Designing a minibinder against a Planctomycetaceae HAD family phosphatase

The target was a HAD family phosphatase from a Planctomycetaceae bacterium, possibly one domain of the full protein.

Target sequence: MSRPVRQSSFGGQTENQRGKQLKRTQPMNQTPEFIFFDLGKVLLEYDFSIAEKRLNALTGLDGKAVMDATLAQATPICEAIETDRMSSRELYLWVIENFGMTLAQEEFEAAHRDIFSPMTDSWEMIKDLKAAGIRMGILSNICRVHWDFCVSRFPELFQYFDVPLSSVELKARKPGREVYLRAAERAGTDPSKILFFDDRPENIEGAKNAGFDAVLFTDARDARSALQTRGLLRS

Starting binder, 78 residues: MSRSERARRAAREIYEELSRMGISSDEEANEIFEEYFEKSGNLFFAYAVWLLAFALMRGDRRLVENAVRHVERVLRER

Structure prediction before any mutation:
């Protein structure tokens, strides 16, 4: 009988396996055939304090407590909503019961979904990759309400992606092995030929364990360097 | 003992046990979810107990009170 995947904020173990190598350069892989990007903190900024303030204003409730329990932190509720184990309606009913909210479901969802904004340097990088003929996808841990909002709000970003995927659609989330294998299947691409960018170290380790080449995202400049090293963009 | 009385007692016992544990981190609270889900096989019961652990860890008295009532309701409806 399987258990829910336990998530920790930082739990990635890194160990110098042999202790004999001081050189830490990542091996140069063959040119990848497909690139997956994380959405949040890679392509879109987001700020849950916006949702918190809206909920405070609309309800008189502690919007931070609501967001911290549900969407803003790696909690069991967050994991459930991001894997479709809990529906948007079930989350809403759970919140109104446990926090005493009086908002309608649409009012609750409207308060927390519009918290995203463009990361323009990343979008320029995506345009350059598209112009270079590189196939790309998104692989995001995200709830359905936020995903649908982002797709609707930012069509000018999403148009560049051949395979935009959410954890709720895949019913699995990073850093679990299954989400990466399902993403590779949807890309029609062997994991060993996929390059993955994400801002969270644990998601990078999960991708590597599933056979992806993976690079920790810090900003678009560093990401461009990693792409150039791999022959995907010109120097 | 009535179903309501059993649920109230069980919810109070859970509250007292979690309070004695001195839950001090998100990781510890999340472990409470895992334990109760494993024991019960019931997701919504485990969420209710987790919220109580979360509220205790943060020292939010109002949320603790609400979470105890919610645990009791879930137990009563099982």
């Amino acid at each position: 009988m399987s258990r829910p995947v336990r998530q920790s904020s930082f739990g990635g173990q890194t160990e110098n396996q042999r202790g004999k190598q001081l050189k830490r350069t990542q091996p140069m892989n063959q040119t990848p055939e497909f690139i997956f990007f994380d959405l949040g903190k890679v392509l879109l900024e987001y700020d849950f304090s916006i949702a918190e303030k809206r909920l405070n204003a609309l309800t008189g409730l502690d919007g931070k407590a609501v967001m911290d329990a549900t969407l803003a932190q790696a909690t069991p509720i967050c994991e459930a909503i991001e894997t479709d184990r809990m529906s948007s309606r079930e989350l809403y009913l759970w919140v109104i019961e446990n926090f005493g909210m009086t908002l309608a479901q649409e009012e609750f969802e409207a308060a927390h979904r519009d918290i995203f904004s463009p990361m323009t340097d990343s979008w320029e990088m995506i345009k350059d990759l598209k112009a270079a003929g590189i196939r790309m996808g998104i692989l995001s841990n995200i709830c359905r309400v936020h995903w649908d909002f982002c797709v609707s709000r930012f069509p000018e970003l999403f148009q560049y992606f051949d395979v935009p995927l959410s954890s709720v659609e895949l019913k699995a989330r990073k850093p679990g092995r299954e989400v990466y294998l399902r993403a590779a299947e949807r890309a029609g691409t062997d994991p060993s030929k996929i390059l993955f960018f994400d801002d969270r170290p644990e998601n990078i380790e999960g991708a590597k364990n599933a056979g992806f080449d993976a690079v920790l995202f810090t900003d678009a400049r560093d990401a461009r360097s990693a792409l150039q090293t791999r022959g995907l963009l010109r120097s | 003992m009535s179903r309501s009385e059993r649920a109230r007692r069980a919810a109070r016992e859970i509250y007292e046990e979690l309070s004695r544990m001195g839950i001090s981190s998100d990781e510890e609270a999340n472990e409470i979810f895992e334990e109760y889900f494993e024991k019960s096989g019931n997701l919504f019961f485990a969420y209710a107990v987790w919220l109580l652990a979360f509220a205790l860890m943060r020292g939010d008295r109002r949320l603790v009170e609400n979470a105890v009532r919610h645990v009791e309701r879930v137990l009563r409806e099982r």

The site combined helices and loops of the target. Its nonpolar side chains included A69, P76, I77, M86, W94 and F99, with polar D68, E79, E97 and N98 alongside. The binder faced it with helices 2, 3 and 4.

Nothing was tested at the bench: all structures and binding effects were computed. Each step made substitutions in the template, the best design up to that point, and was compared with it.

1. The predicted outcome of E38R with W50Y was a loss of engagement. Position 38, in helix 2, had no steady target contact with either charge. In helix 3, W50 had touched the target's A69, T75, P76, I77 and W94, while the smaller tyrosine reached only T75, P76 and I77. This step could not separate the two effects, and the starting design remained the template.

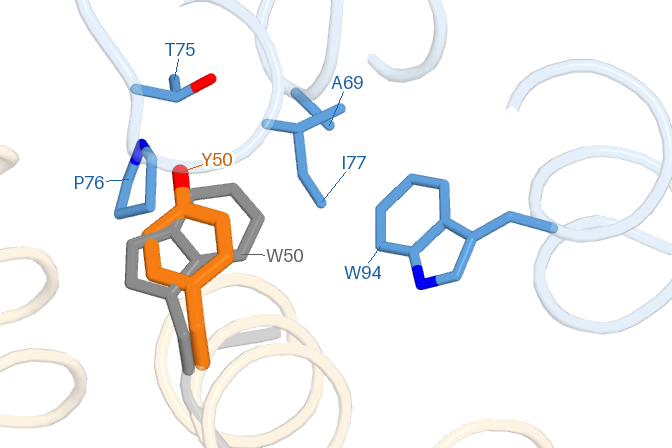
W50Y near the target's A69, T75, P76, I77 and W94, with the old side chain gray, the new one orange and target residues blue. Here and below, any dashes link polar atoms that lie close in one sampled model; only those that persist from model to model count as bonds in the text.

2. Judged against the template, the E27T and N30Y variant had a firmer predicted hold. Both positions lay in helix 2, where residue 27 made no lasting contact before or after. N30 had touched the target's P76 and hydrogen-bonded to the backbone of A74. Y30 lay against P76 and E79 and hydrogen-bonded to E79. A ring with a hydroxyl plausibly suited this mixed surface, though neither substitution was tried alone. Both were carried forward.

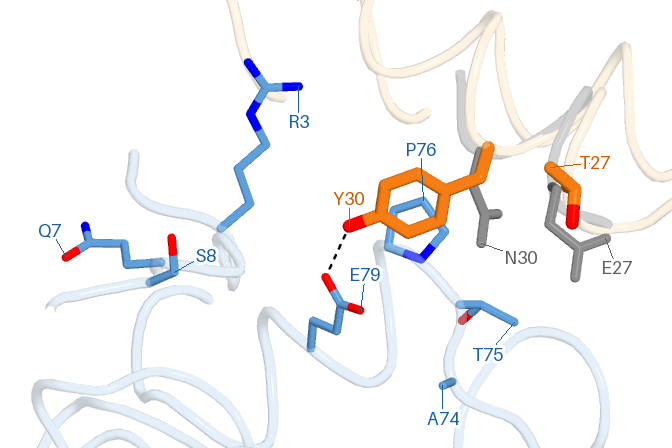
N30Y and E27T, with target residues including A74, P76 and E79.

3. With Y47L, the modelled complex seemed much more tightly bound. In helix 3, leucine kept the tyrosine's contacts with the target's P76 and I77 but gave up M86. Meanwhile the binder's F44 gained the target's M86 and E90, and the binder's N66 reached the target's N98. The smaller side chain may have let its neighbors settle closer. L47 joined the template.

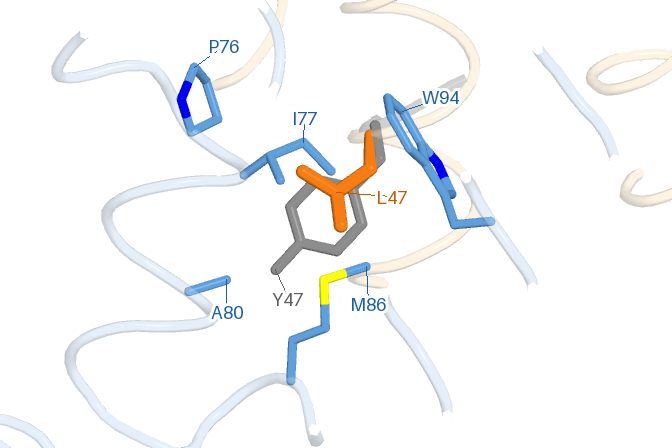
Y47L among the target's P76, I77, A80, M86 and W94.

4. For H70N, the computed result was a loss of engagement. From helix 4, histidine had rested against the target's W94, E97 and N98, with a hydrogen bond to N98. Asparagine kept that bond but touched only N98, suggesting that the ring's wider contact mattered too. H70 stayed.

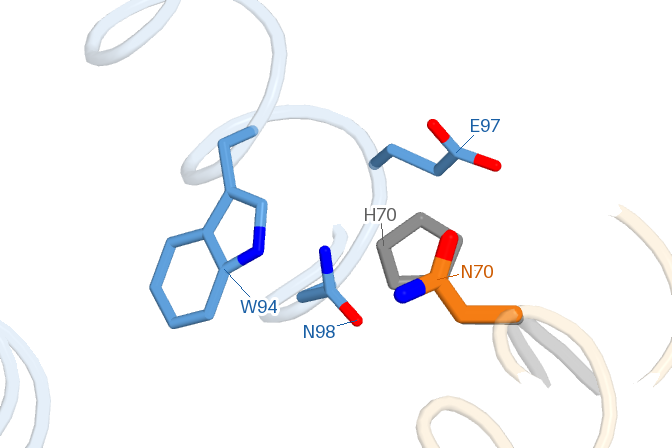
H70N beside the target's W94, E97 and N98.

5. Compared with the template, the F54L variant's predicted hold was far looser. F54, in helix 3, had covered the target's D68 and A69, whereas leucine found no stable partner. The binder shifted, gaining contacts along helix 2 but bringing its E34 near the target's like-charged E79. Its W50, L63 and N66 lost interactions with the target's A69, F99 and N98, respectively. The ring probably helped fix the binder's orientation, and it was retained.

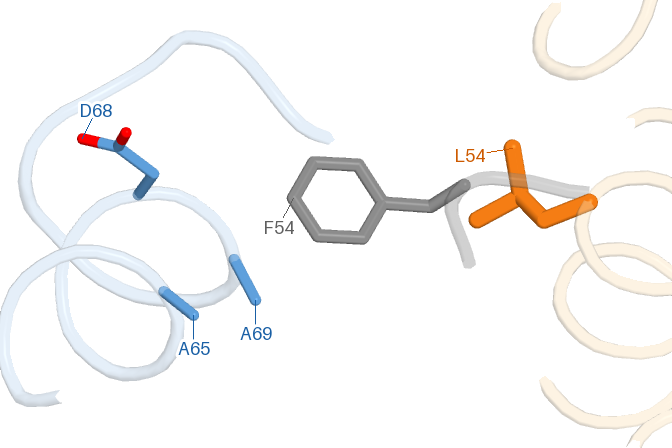
F54L near the target's A65, D68 and A69.

6. With N66L, the complex seemed far more loosely bound in the model. N66, in helix 4, had touched the target's N98 and hydrogen-bonded to its backbone. Leucine, similar in size but unable to make that bond, met the target's F99 instead. The nonpolar contact was apparently a poor exchange, and N66 stayed.

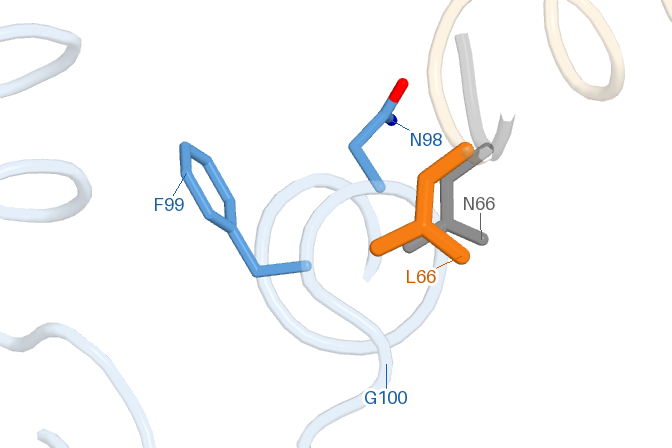
N66L with the target's N98, F99 and G100.

7. R58K brought essentially no change in predicted engagement. The helix 3 arginine had touched the target's A65 and formed a salt bridge with D68. Lysine preserved the charge but held neither contact, so those interactions seemed to contribute little. The template kept R58.

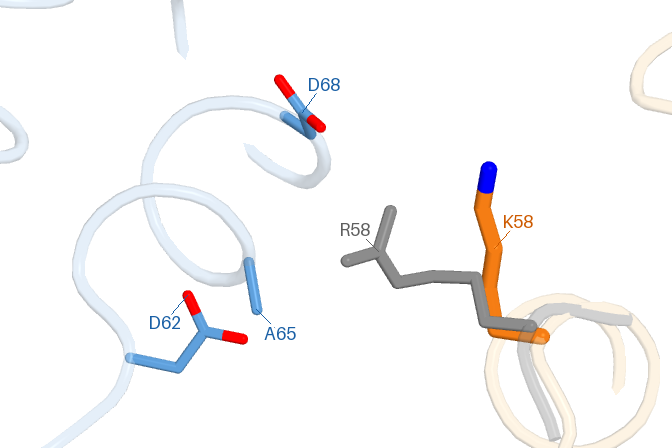
R58K near the target's D62, A65 and D68.

8. Against the template, the L63E and H70Y variant was predicted to hold far more loosely. In helix 4, L63 had met the target's F99, and H70 its W94, E97 and N98. The variant could not be placed reliably, leaving its contacts unknown. A charge beside F99 or a larger ring at position 70 could each have been responsible. Neither was adopted.

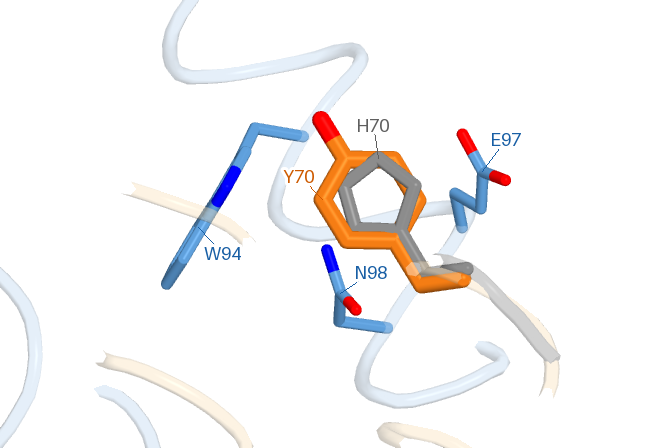
H70Y, with the variant laid onto the earlier design's pose, beside the target's W94, E97 and N98.

9. With Y36F, the modelled complex seemed about as tightly bound. Neither ring at this helix 2 position consistently reached the target, which probably made the hydroxyl dispensable. The binder's W50 lost the target's W94 at no evident cost. The template was unchanged.

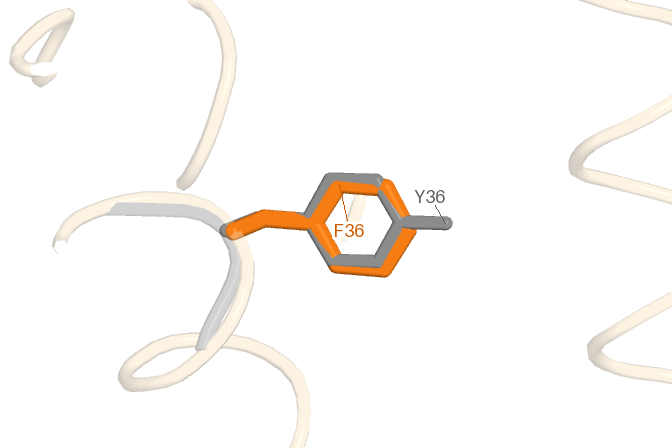
Y36F, with the old binder laid onto the new pose and no target residue close enough to draw.

10. The computed outcome of R73N was little or no change in engagement. In helix 4, the arginine's salt bridge with the target's E97 became a hydrogen bond from asparagine. The binder's H70 also moved its hydrogen bond from the target's N98 to E97. Neutral partners apparently served this glutamate about as well, and R73 remained.

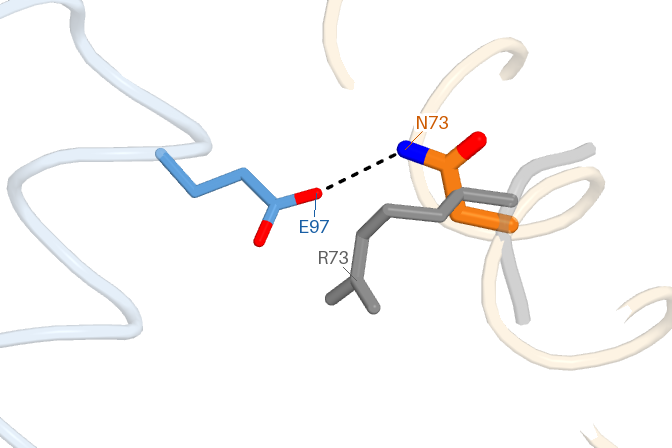
R73N beside the target's E97.

11. The L47I and N66L variant had a much looser predicted hold than the template. Isoleucine at 47 kept the target's I77 but traded P76 for W94, while the binder's W50 lost I77 and W94. Leucine at 66 only grazed the target's N98, without the backbone bond. Because N66L alone had been very costly, the effect of isoleucine remained uncertain. Both were dropped.

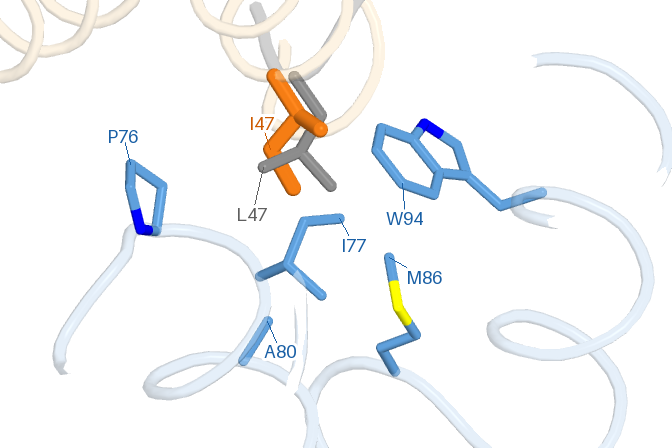
L47I among the target's P76, I77, A80, M86 and W94.

12. With F33L, the complex seemed much more weakly bound in the prediction. F33, in helix 2, had rested on the target's P76, and the leucine variant gave no trustworthy binding geometry. Aromatic faces pair well with proline rings, so an anchor may have been lost, although no new contacts were available to confirm this. F33 stayed.

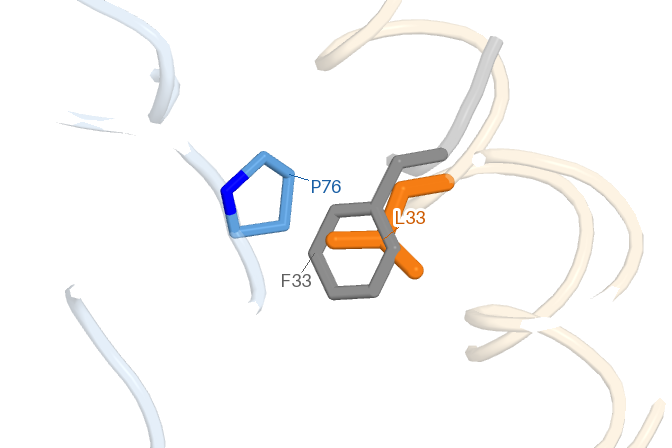
F33L next to the target's P76.

13. For F54I with H70K, the predicted outcome was a large loss. Isoleucine at 54 lost the target's D68 and A69. Lysine at 70 still hydrogen-bonded to the target's N98 but left W94 and E97. The binder shifted, its F37, L43 and F44 finding new partners while its W50 lost the target's A69 and I77. This echoed F54L, but the blame could not be divided. Neither substitution was kept.

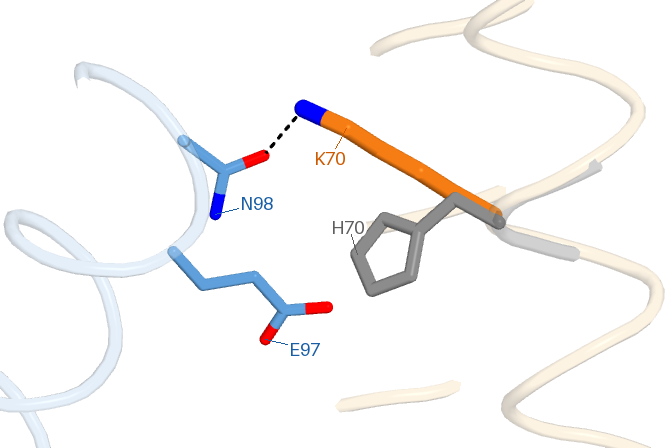
H70K, with the old binder laid onto the new pose, near the target's E97 and N98.

14. Judged against the template, the H70R variant's computed hold was far looser. Arginine formed a salt bridge with the target's E97 but abandoned W94 and N98. As with asparagine, a polar interaction seemed unable to replace the fit of the histidine ring. H70 was retained.

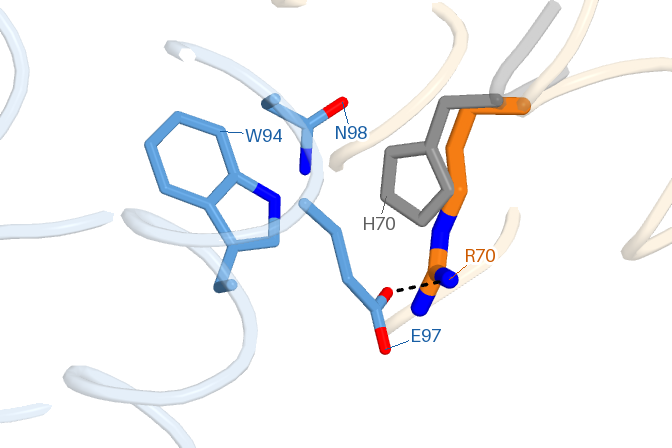
H70R with the target's W94, E97 and N98.

15. With N66H, the modelled complex seemed far less tightly bound. Histidine still touched the target's N98 but made no hydrogen bond to its backbone. Leucine had also lacked that bond, suggesting that the position needed asparagine's particular geometry and that polarity was not enough. N66 stayed.

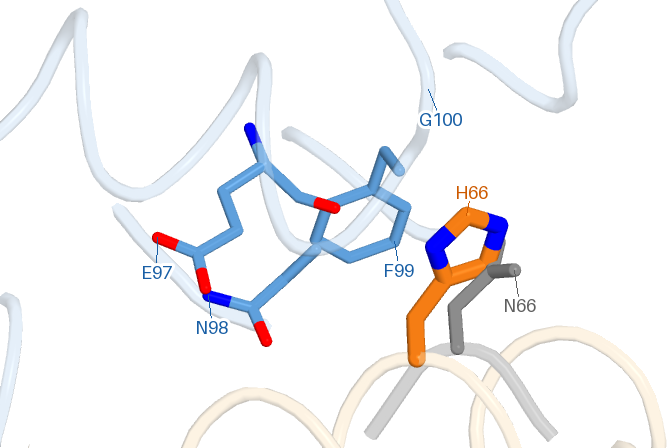
N66H near the target's E97, N98, F99 and G100.

16. The predicted outcome of W50Y on its own was improved engagement. As in step 1, tyrosine kept the target's T75, P76 and I77 and gave up A69 and W94. Here, however, the binder's F44 and L47 took up W94, and its Y30 gained the target's T75. The smaller ring may have made room for them. The earlier loss could therefore have reflected either E38R or the different template, which still had N30 and Y47. Y50 was carried forward.

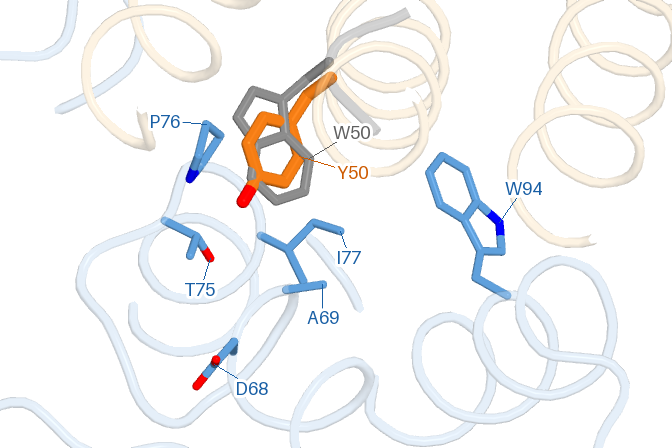
W50Y among the target's D68, A69, T75, P76, I77 and W94.

The best design overall carried E27T, N30Y, Y47L and W50Y. It had a confidently modelled interface and was predicted to bind far better than the starting design.

Final sequence: MSRSERARRAAREIYEELSRMGISSDTEAYEIFEEYFEKSGNLFFALAVYLLAFALMRGDRRLVENAVRHVERVLRER

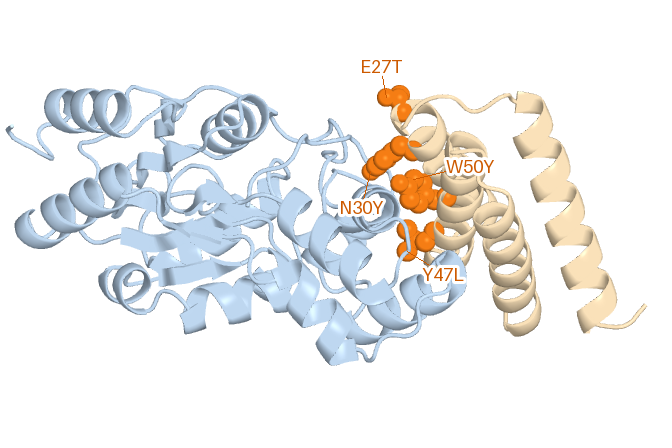
The whole final complex, with the target pale blue, the binder pale orange and the side chains that differ from the start as orange spheres.

The predictions favored a closely fitted, mostly nonpolar face over the target's P76, I77 and W94. On the binder, this meant phenylalanine at 33, leucine at 47 and, in that setting, tyrosine at 50, with F44 and L51 completing the surface. Tyrosine at 30, introduced alongside T27, ended up hydrogen-bonding to the target's E79 and S8. Phenylalanine at 54 covered the target's D68 and A69, and L63 met its F99. Around the target's N98, the predictions favored binder asparagine at 66 for the backbone hydrogen bond and histidine at 70 for its broad contact.

Binder positions 36, 58 and 73 tolerated the substitutions tried, and salt bridges offered little predicted benefit. The changes to avoid were replacing the rings at 33 or 54 with aliphatic side chains, losing the backbone bond from 66, and trading the histidine at 70 for a side chain that touched less of the site.